# Reshaping a Nanobody Paratope Against a MoaD/ThiS Family Protein

The target is a bacterial protein of the MoaD/ThiS family, small ubiquitin-like sulfur carriers; the sequence shown may be one domain of it. The binder is a nanobody of 112 residues. Both chains are numbered sequentially from their first residue.

Target sequence: MKIKVELKGFPIVSDVIGKKSLELDIDGRTLSDVIENLIGLYGTKVKEAFYDEKGRFDPIIQVALNGKTFVSPEEFGRPILQDGDTVAFLLLLAGG

Starting nanobody sequence: EVQLVESGGGLVQAGGSLRLSCVASGIDELPIYMAWYRQPPGNERDWVATISDDYTGYADSVKGRFTVSRDNAKNTLYLQMNSLEPEDTATYYCWDFDNEIWGQGTLVTVSS

Co-folded model of the target and the binder:
């Protein structure tokens, strides 16, 4: 399915990818599938930006679905995505 | 050019309330993702609240006391602050995730 990804205030990742938004063609329906796809395409710098050293999703990142719903990390394994959905990663650290 | 201007800060007694405003200019409507941050004196800027179209998120330290909201007709983001504590003393900034710009800040001082 096709998923649009947006990186909001997140230069650590957007600099590695070279853009602030992209479309993914993923084999799955979960946010974990999106994140794993990004790591597979762009390497360990993306993994290190999303996860702490204990493998936990970094709480300084908010994840939004379709500009409406925030999704907590314990729900990243749920098959909630539909074709054409937009997933935004918002870095909560001060941007300036 | 997009600009953000905060207002509504001031001196308030502990337990009191304030409502902050952030007016956006140079755009027809507010961006989808906006936030409030605060910078206590001598400290780094800390996240307070994020808003999207339908959802809000809050730092644990302000949950249940602060409410972020938006009025798209006025291009204005609000932060309602209730049950204020001296630890809430800070300069409060609005942040636009889409344009990556800050407002100038508005000072809130909470006295005991």
């Amino acid at each position: 399915m096709k998923i649009k990804v947006e990186l909001k205030g997140f230069p650590i990742v957007s600099d590695v990818i070279g853009k602030k938004s992209l479309e993914l063609d993923i084999d799955g329906r979960t946010l974990s599938d999106v994140i794993e796809n990004l790591i597979g395409l762009y390497g360990t710098k993306v993994k290190e930006a999303f996860y702490d050293e204990k493998g936990r999703f970094d709480p300084i990142i908010q994840v939004a679905l379709n500009g409406k719903t925030f999704v907590s990390p314990e729900e990243f394994g749920r098959p909630i995505l539909q074709d054409g959905d937009t997933v935004a990663f918002l870095l909560l650290l001060a941007g300036g | 050019e997009v600009q953000l201007v905060e207002s509504g800060g001031g001196l308030v007694q502990a337990g009191g309330s304030l409502r902050l405003s952030c007016v956006a200019s140079g755009i027809d409507e507010l961006p989808i993702y906006m936030a409030w941050y605060r910078q206590p004196p001598g400290n780094e800027r800390d996240w307070v609240a994020t808003i999207s179209d339908d959802y809000t998120g809050y730092a644990d330290s302000v949950k249940g006391r602060f409410t972020v909201s938006r009025d798209n007709a006025k291009n204005t983001l609000y932060l309602q602050m209730n049950s204020l504590e001296p630890e809430d003393t800070a300069t409060y900034y609005c942040w636009d995730f889409d344009n990556e710009i800050w407002g100038q800040g508005t000072l809130v001082t909470v006295s005991s």

Every structure and every binding effect described here is a computed prediction; nothing has been measured.

The target site combines three kinds of surface. Ala64, Phe70, Ala88 and Leu90 to Leu93 offer hydrophobic contact, Lys8, Lys20 and Lys68 bring positive charge, and the backbone around Gly67 and Lys68 offers hydrogen bonds. In the starting model, the nanobody's Tyr33 (CDR1) and Phe97 (CDR3) both pack on target Lys8 and Leu90. CDR2 runs along Gly67 to Phe70, and its Thr50 hydrogen-bonds with Gln62. Framework residues Tyr37 and Trp47 cover Leu92, while Asp98 and Glu100 in CDR3 form salt bridges with Lys8 and Lys20. The starting nanobody is the first current lead, and each mutant below is compared with the lead of its moment.

1. The first mutant carries lysine in place of Tyr33. In CDR1, Tyr33 packs on target residues Lys8, Ala64, Gly67, Ala88 and Leu90, and its side chain hydrogen-bonds to the backbone of Gly67. Predicted affinity is far lower, and the lead is unchanged. The model finds no definite placement for Lys33 against the target. A likely reason is that lysine gives up the aromatic ring and brings a positive charge close to Lys8.

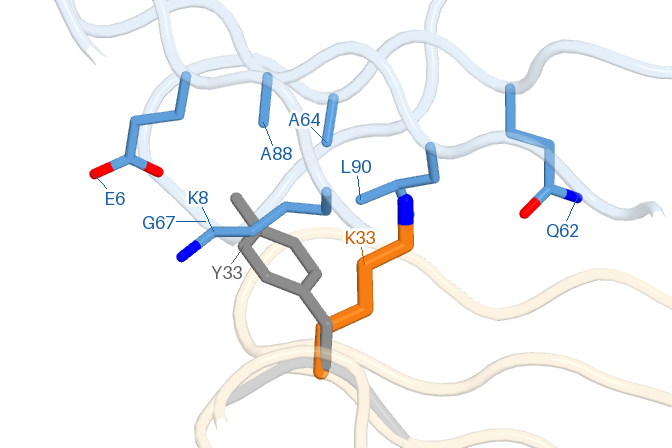
Lysine in place of Tyr33, laid onto the earlier pose: old side chain gray, new one orange, and target residues Lys8, Ala64, Gly67, Ala88 and Leu90 blue. Throughout, dashed lines are the polar contacts of just the one model drawn; a bond that most other predictions lack is treated as absent in the text.

2. The second mutant has glutamine in place of the same Tyr33, so the same contacts with Lys8, Ala64, Gly67, Ala88 and Leu90 are at stake. This mutation is predicted to impair binding severely, and Tyr33 stays. Again no reliable pose emerges. Glutamine is polar but uncharged, so charge repulsion cannot be the whole story at this position; loss of the aromatic ring fits both results.

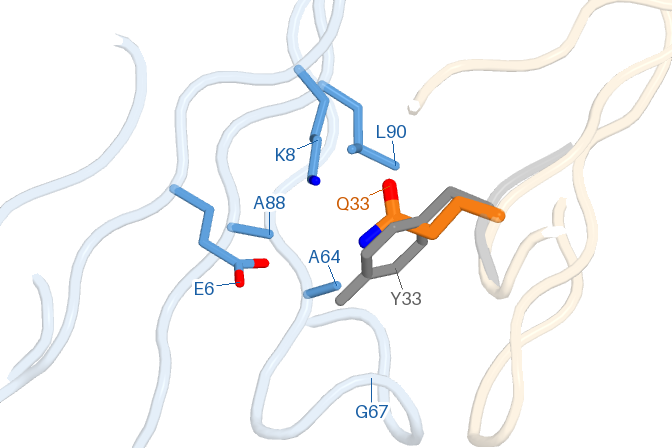
Glutamine in place of Tyr33, laid onto the earlier pose, near target residues Lys8, Ala64, Gly67, Ala88 and Leu90.

3. Attention moves to CDR2, with threonine in place of Tyr55. The tyrosine packs on target Lys68, Thr69 and Phe70, and its backbone hydrogen-bonds with that of Lys68. The mutant is predicted to bind more tightly and becomes the current lead, carrying Thr55 forward. Thr55 still packs on Thr69 and Phe70, but the backbone bond with Lys68 disappears, as does the bond from Ser52 to the backbone of Gly67. Elsewhere, Tyr37 gains contact with Ala94 and Thr50 with Gln62. These mixed changes do not clearly explain the gain, though a smaller side chain may simply fit better here.

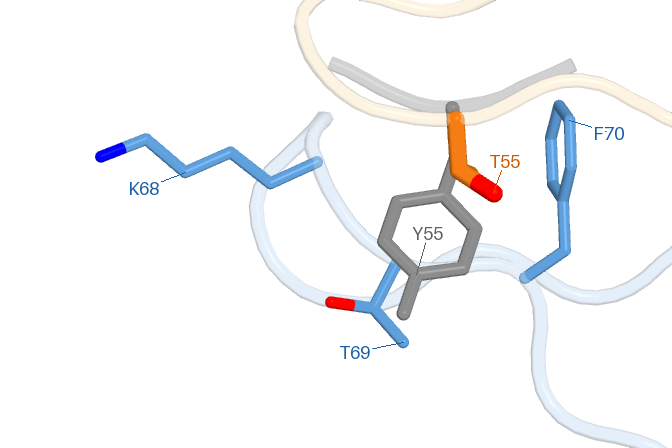
Threonine in place of Tyr55, near target residues Lys68, Thr69 and Phe70.

4. Lysine in place of Tyr33 returns, now alongside Thr55. Tyr33 makes the same contacts as before, including its hydrogen bond to the Gly67 backbone. Predicted affinity falls steeply once more, so the lead keeps its tyrosine. The model again gives Lys33 no settled position. The change at position 55 does not rescue the substitution, which fits the same inference: a lost ring, and a positive charge near Lys8.

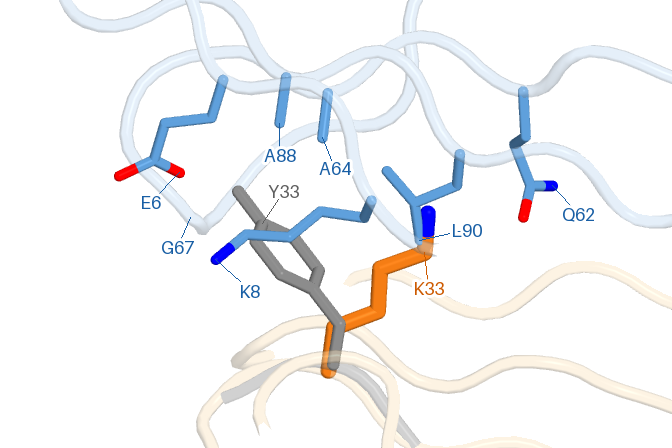
Lysine in place of Tyr33 in the Thr55 background, laid onto the earlier pose, with target residues Lys8, Ala64, Gly67, Ala88 and Leu90.

5. The next mutation is lysine in place of Gly57, at the far end of CDR2. Glycine has no side chain, and it makes only marginal contact with target Gln62 and Phe70. The mutation is predicted to improve binding, and Lys57 joins Thr55 in the current lead. Lys57 packs on both Gln62 and Phe70, and Trp47 now packs on Gln62 too. Tyr37 shifts its hydrogen bond and packing from Leu92 to Leu93. The long side chain probably helps by adding contact where there was almost none.

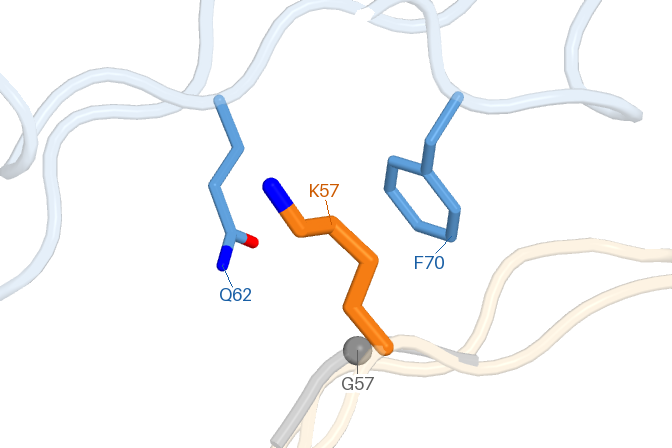
Lysine in place of Gly57, near target residues Gln62 and Phe70.

6. In CDR3, this mutant places tyrosine in place of Phe97, which packs on target Lys8 and Leu90. Predicted affinity is essentially unchanged, and the lead keeps Phe97. Tyr97 retains both contacts, adds packing on Leu91, and hydrogen-bonds through its side chain to the Leu91 backbone. Meanwhile Glu100 loses a hydrogen bond to the backbone of Gly9. One bond gained and one lost may roughly cancel, with the aromatic ring kept throughout.

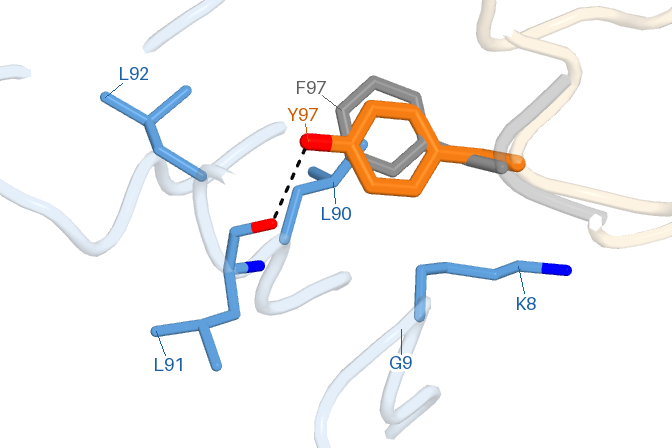
Tyrosine in place of Phe97, near target residues Lys8, Gly9, Leu90, Leu91 and Leu92.

7. Three mutations now come together: threonine in place of Tyr33, isoleucine in place of Thr50, and isoleucine in place of Lys57. Tyr33 has its usual broad contacts, Thr50 hydrogen-bonds with target Gln62 and packs on Phe70, and Lys57 packs on Gln62 and Phe70. The triple mutant is predicted to bind much more weakly, and none of its changes is kept. Thr33 hydrogen-bonds with Lys8 but packs only on Leu90. Ile50 packs on Phe70 and Leu92 without the bond to Gln62, while Ile57 keeps the contacts of Lys57. The lost ring at 33 and the lost polar group at 50 are both plausible causes, but the mutant cannot separate them.

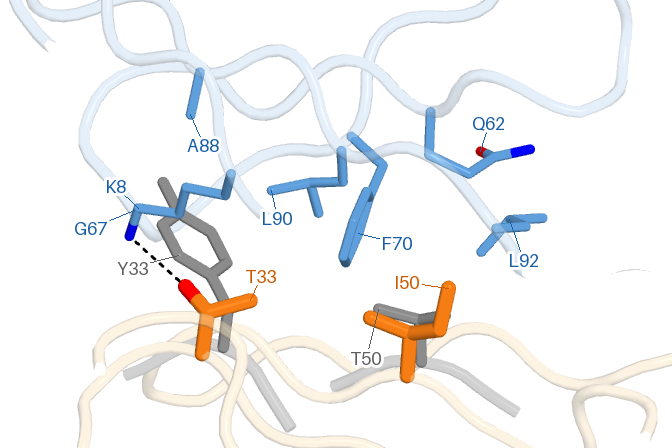
Threonine in place of Tyr33 and isoleucine in place of Thr50, near target residues Lys8, Gln62, Gly67, Phe70, Ala88, Leu90 and Leu92.

8. Another triple mutant combines lysine in place of Ile32, proline in place of Asp53, and tyrosine in place of Phe97. Ile32 packs on target Gly67, Asp53 shares a backbone hydrogen bond with Gly67, and Phe97 packs on Lys8 and Leu90. Predicted affinity rises, and all three mutations enter the lead beside Thr55 and Lys57. Lys32 has no lasting contact with the target. Pro53 packs on Gly67, and Asp54 takes up a backbone bond with it. Ser52 now bonds to the Gly67 backbone, whereas Tyr33 gives up its own contacts there. Tyr97 packs on Lys8, Gly9 and Leu90 and bonds to the Leu91 backbone. Tyrosine at 97 made little difference alone, so the gain may come from the other changes or from the combination; the mutant does not say which.

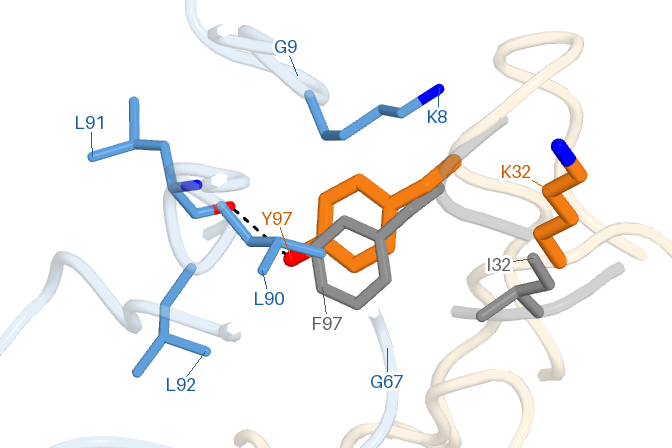
Lysine in place of Ile32 and tyrosine in place of Phe97, near target residues Lys8, Gly9, Gly67, Leu90, Leu91 and Leu92.

9. A subtler mutation follows: phenylalanine in place of Tyr33. In this lead, the tyrosine packs on target Lys8, Ala64, Ala88 and Leu90. The mutant is predicted to bind more weakly, so Tyr33 remains. Phe33 packs on exactly the same four residues, and the contacts therefore do not account for the loss. Since the two side chains differ only by a hydroxyl group, that group seems to matter, by a route the model does not reveal.

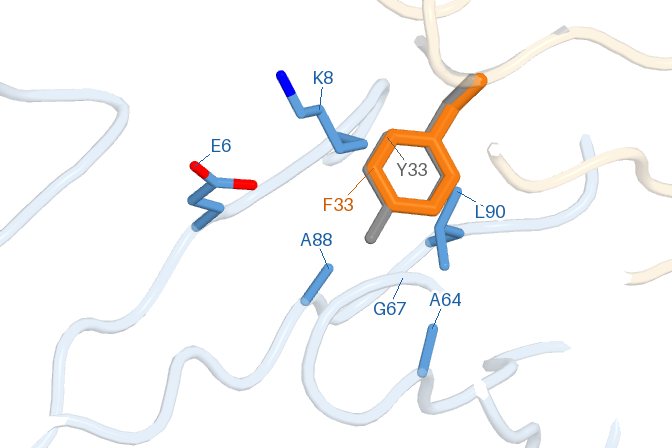
Phenylalanine in place of Tyr33, near target residues Lys8, Ala64, Ala88 and Leu90.

10. Here the mutation is aspartate in place of Tyr97. The tyrosine packs on target Lys8, Gly9 and Leu90 and hydrogen-bonds to the backbone of Leu91. Predicted affinity drops sharply, and the lead stands. No dependable pose is found for the mutant. Aspartate's negative charge might have suited Lys8, but it is small and has no ring to cover Leu90, which probably costs more.

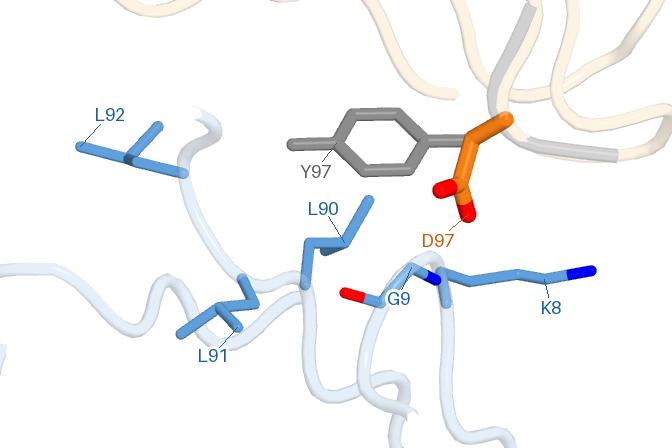
Aspartate in place of Tyr97, laid onto the earlier pose, near target residues Lys8, Gly9, Leu90 and Leu91.

11. Position 55 is revisited with lysine in place of Thr55, which packs on target Lys68 and Phe70. The change is predicted to impair binding, and threonine is retained. Lys55 packs on Phe70 but no longer on Lys68. Repulsion between two positive charges is a likely contributor.

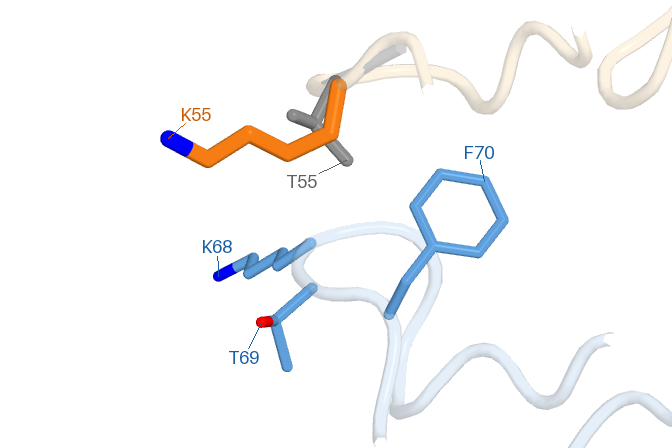
Lysine in place of Thr55, near target residues Lys68, Thr69 and Phe70.

12. Next comes glutamine in place of Thr50, the CDR2 residue that hydrogen-bonds with target Gln62 and packs on Phe70. Binding is predicted to be far weaker, and Thr50 is kept. The model cannot place Gln50 with any assurance. Glutamine is also polar, so its greater size is the likelier problem.

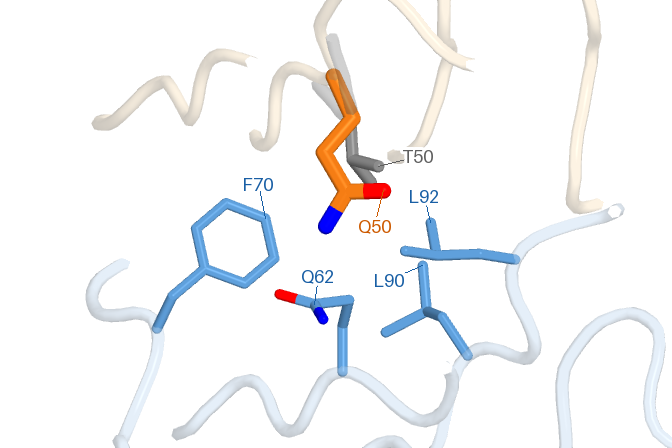
Glutamine in place of Thr50, near target residues Gln62, Phe70, Leu90 and Leu92.

13. This mutant has isoleucine in place of Trp95, a CDR3 residue that packs on target Leu93. Predicted affinity is much lower, leaving the lead as it was. Ile95 only grazes Leu92. Tyr37 loses its bond and packing at Leu93, and Trp47 its packing on Leu92, despite new contacts from Glu100 to Gly9 and from Trp102 to Leu92. Isoleucine is probably too small to cover this leucine-rich surface.

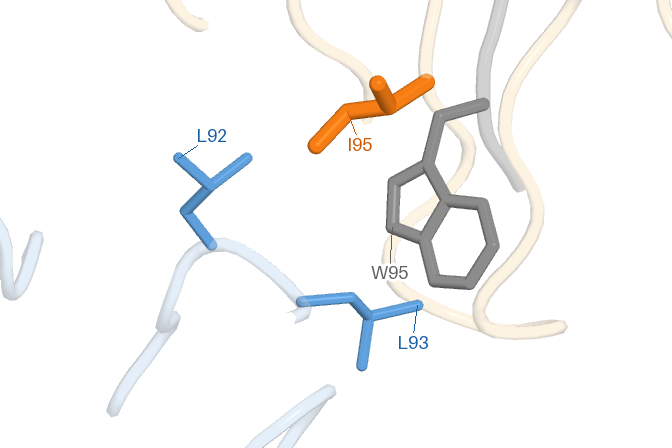
Isoleucine in place of Trp95, near target residues Leu92 and Leu93.

14. Three CDR2 mutations are combined: glutamate in place of Pro53, tyrosine in place of Thr55, and glycine in place of Lys57. Pro53 packs on target Gly67, Thr55 on Lys68 and Phe70, and Lys57 on Phe70. The combination is predicted to weaken binding greatly, and the lead keeps all three of its residues. Glu53 forms a backbone bond with Gly67, Tyr55 touches the same residues as Thr55, and Gly57 has only slight contact with Gln62 and Phe70. Losing the lysine side chain may contribute, but the three effects cannot be told apart.

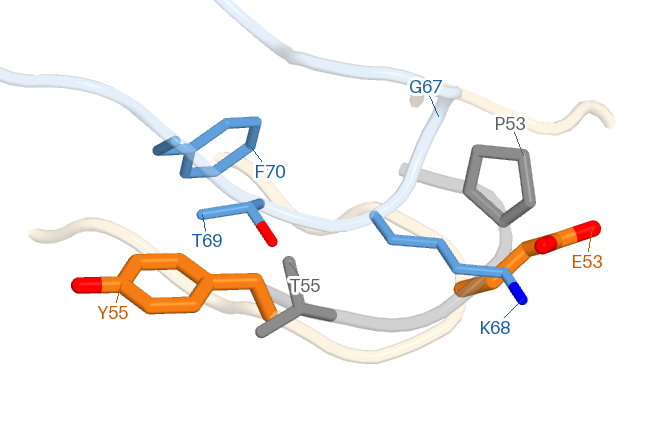
Glutamate in place of Pro53 and tyrosine in place of Thr55, near target residues Gly67, Lys68, Thr69 and Phe70.

15. A further triple mutant has glycine in place of Ser52, glutamate in place of Asp54, and glycine in place of Glu100. Ser52 hydrogen-bonds to the backbone of target Gly67 and packs on Gly67 and Phe70. Asp54 shares a backbone bond with Gly67 and packs on Lys68, and Glu100 forms a salt bridge with Lys20. Predicted affinity is far below that of the lead, which is unaltered. Glu54 preserves the contacts of Asp54, but neither new glycine holds on to the target. The missing serine bond and salt bridge are the likely losses, in unknown proportion.

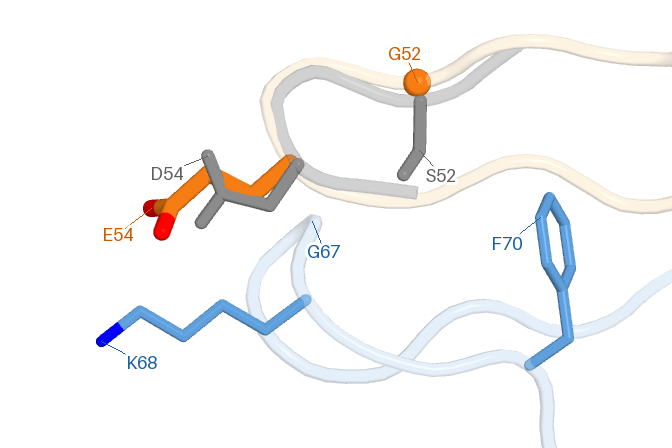
Glycine in place of Ser52 and glutamate in place of Asp54, near target residues Gly67, Lys68 and Phe70.

16. The last mutant has phenylalanine in place of Lys57, which packs on target Phe70. It is predicted to bind less tightly than the lead, so Lys57 stays. Phe57 packs on both Gln62 and Phe70, at least as much contact as lysine makes, so the contacts leave this result unexplained.

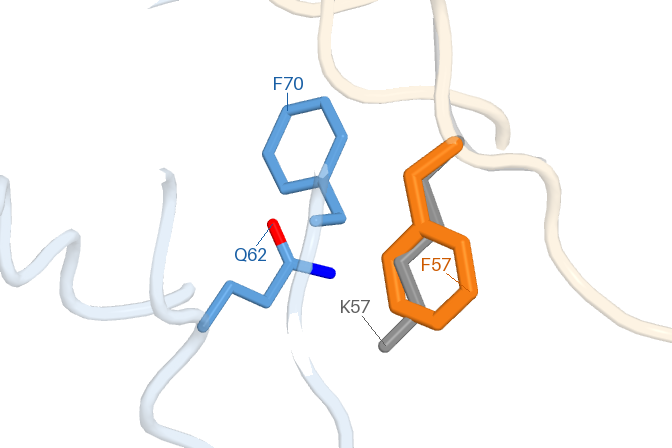
Phenylalanine in place of Lys57, near target residues Gln62 and Phe70.

The final design is therefore the lead established by the eighth mutant, with Lys32, Pro53, Thr55, Lys57 and Tyr97. Its predicted affinity is far higher than that of the starting nanobody.

Final nanobody sequence: EVQLVESGGGLVQAGGSLRLSCVASGIDELPKYMAWYRQPPGNERDWVATISPDTTKYADSVKGRFTVSRDNAKNTLYLQMNSLEPEDTATYYCWDYDNEIWGQGTLVTVSS

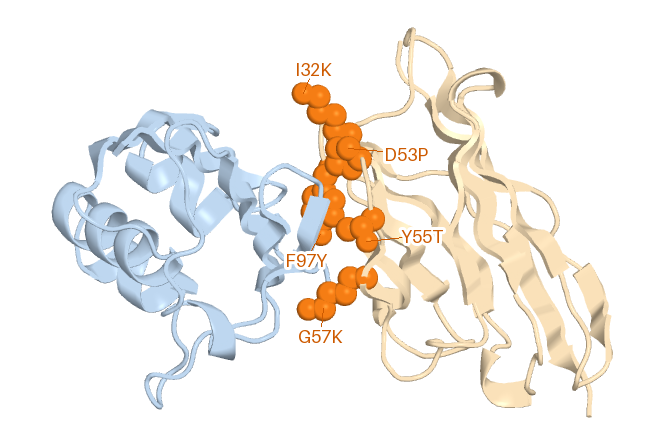
The whole final complex, with the target pale blue, the nanobody pale orange, and the side chains that differ from the start shown as orange spheres.

What does this target want from a binder? The predictions favor aromatic side chains over the hydrophobic surface and Lys8. Tyrosine is the best residue tried at 33: lysine and glutamine are far worse there, and even phenylalanine is worse. Position 97 accepts phenylalanine or tyrosine about equally but not aspartate, and tryptophan at 95 is strongly preferred to isoleucine beside Leu92 and Leu93.

In CDR2, the predictions favor small polar threonine at 50, near Gln62 and Phe70, over the longer glutamine. Threonine at 55 is better than the original tyrosine or a lysine facing Lys68. At 57, lysine does better than glycine or phenylalanine, so contact area alone is a poor guide there.

Other lessons are less certain. Ser52 and Glu100 appear worth keeping for their bonds to the Gly67 backbone and Lys20, but they were changed only together. Lys32 and Pro53 arrived with Tyr97, so their separate value is unknown. Asp98, which pairs with Lys8, and Tyr37, which bonds to the Leu93 backbone, look useful in the model but were never varied. On balance, the predictions advise against losing the aromatic residues at 33, 95 and 97, adding positive charge near Lys8 or Lys68, or enlarging the residue at 50.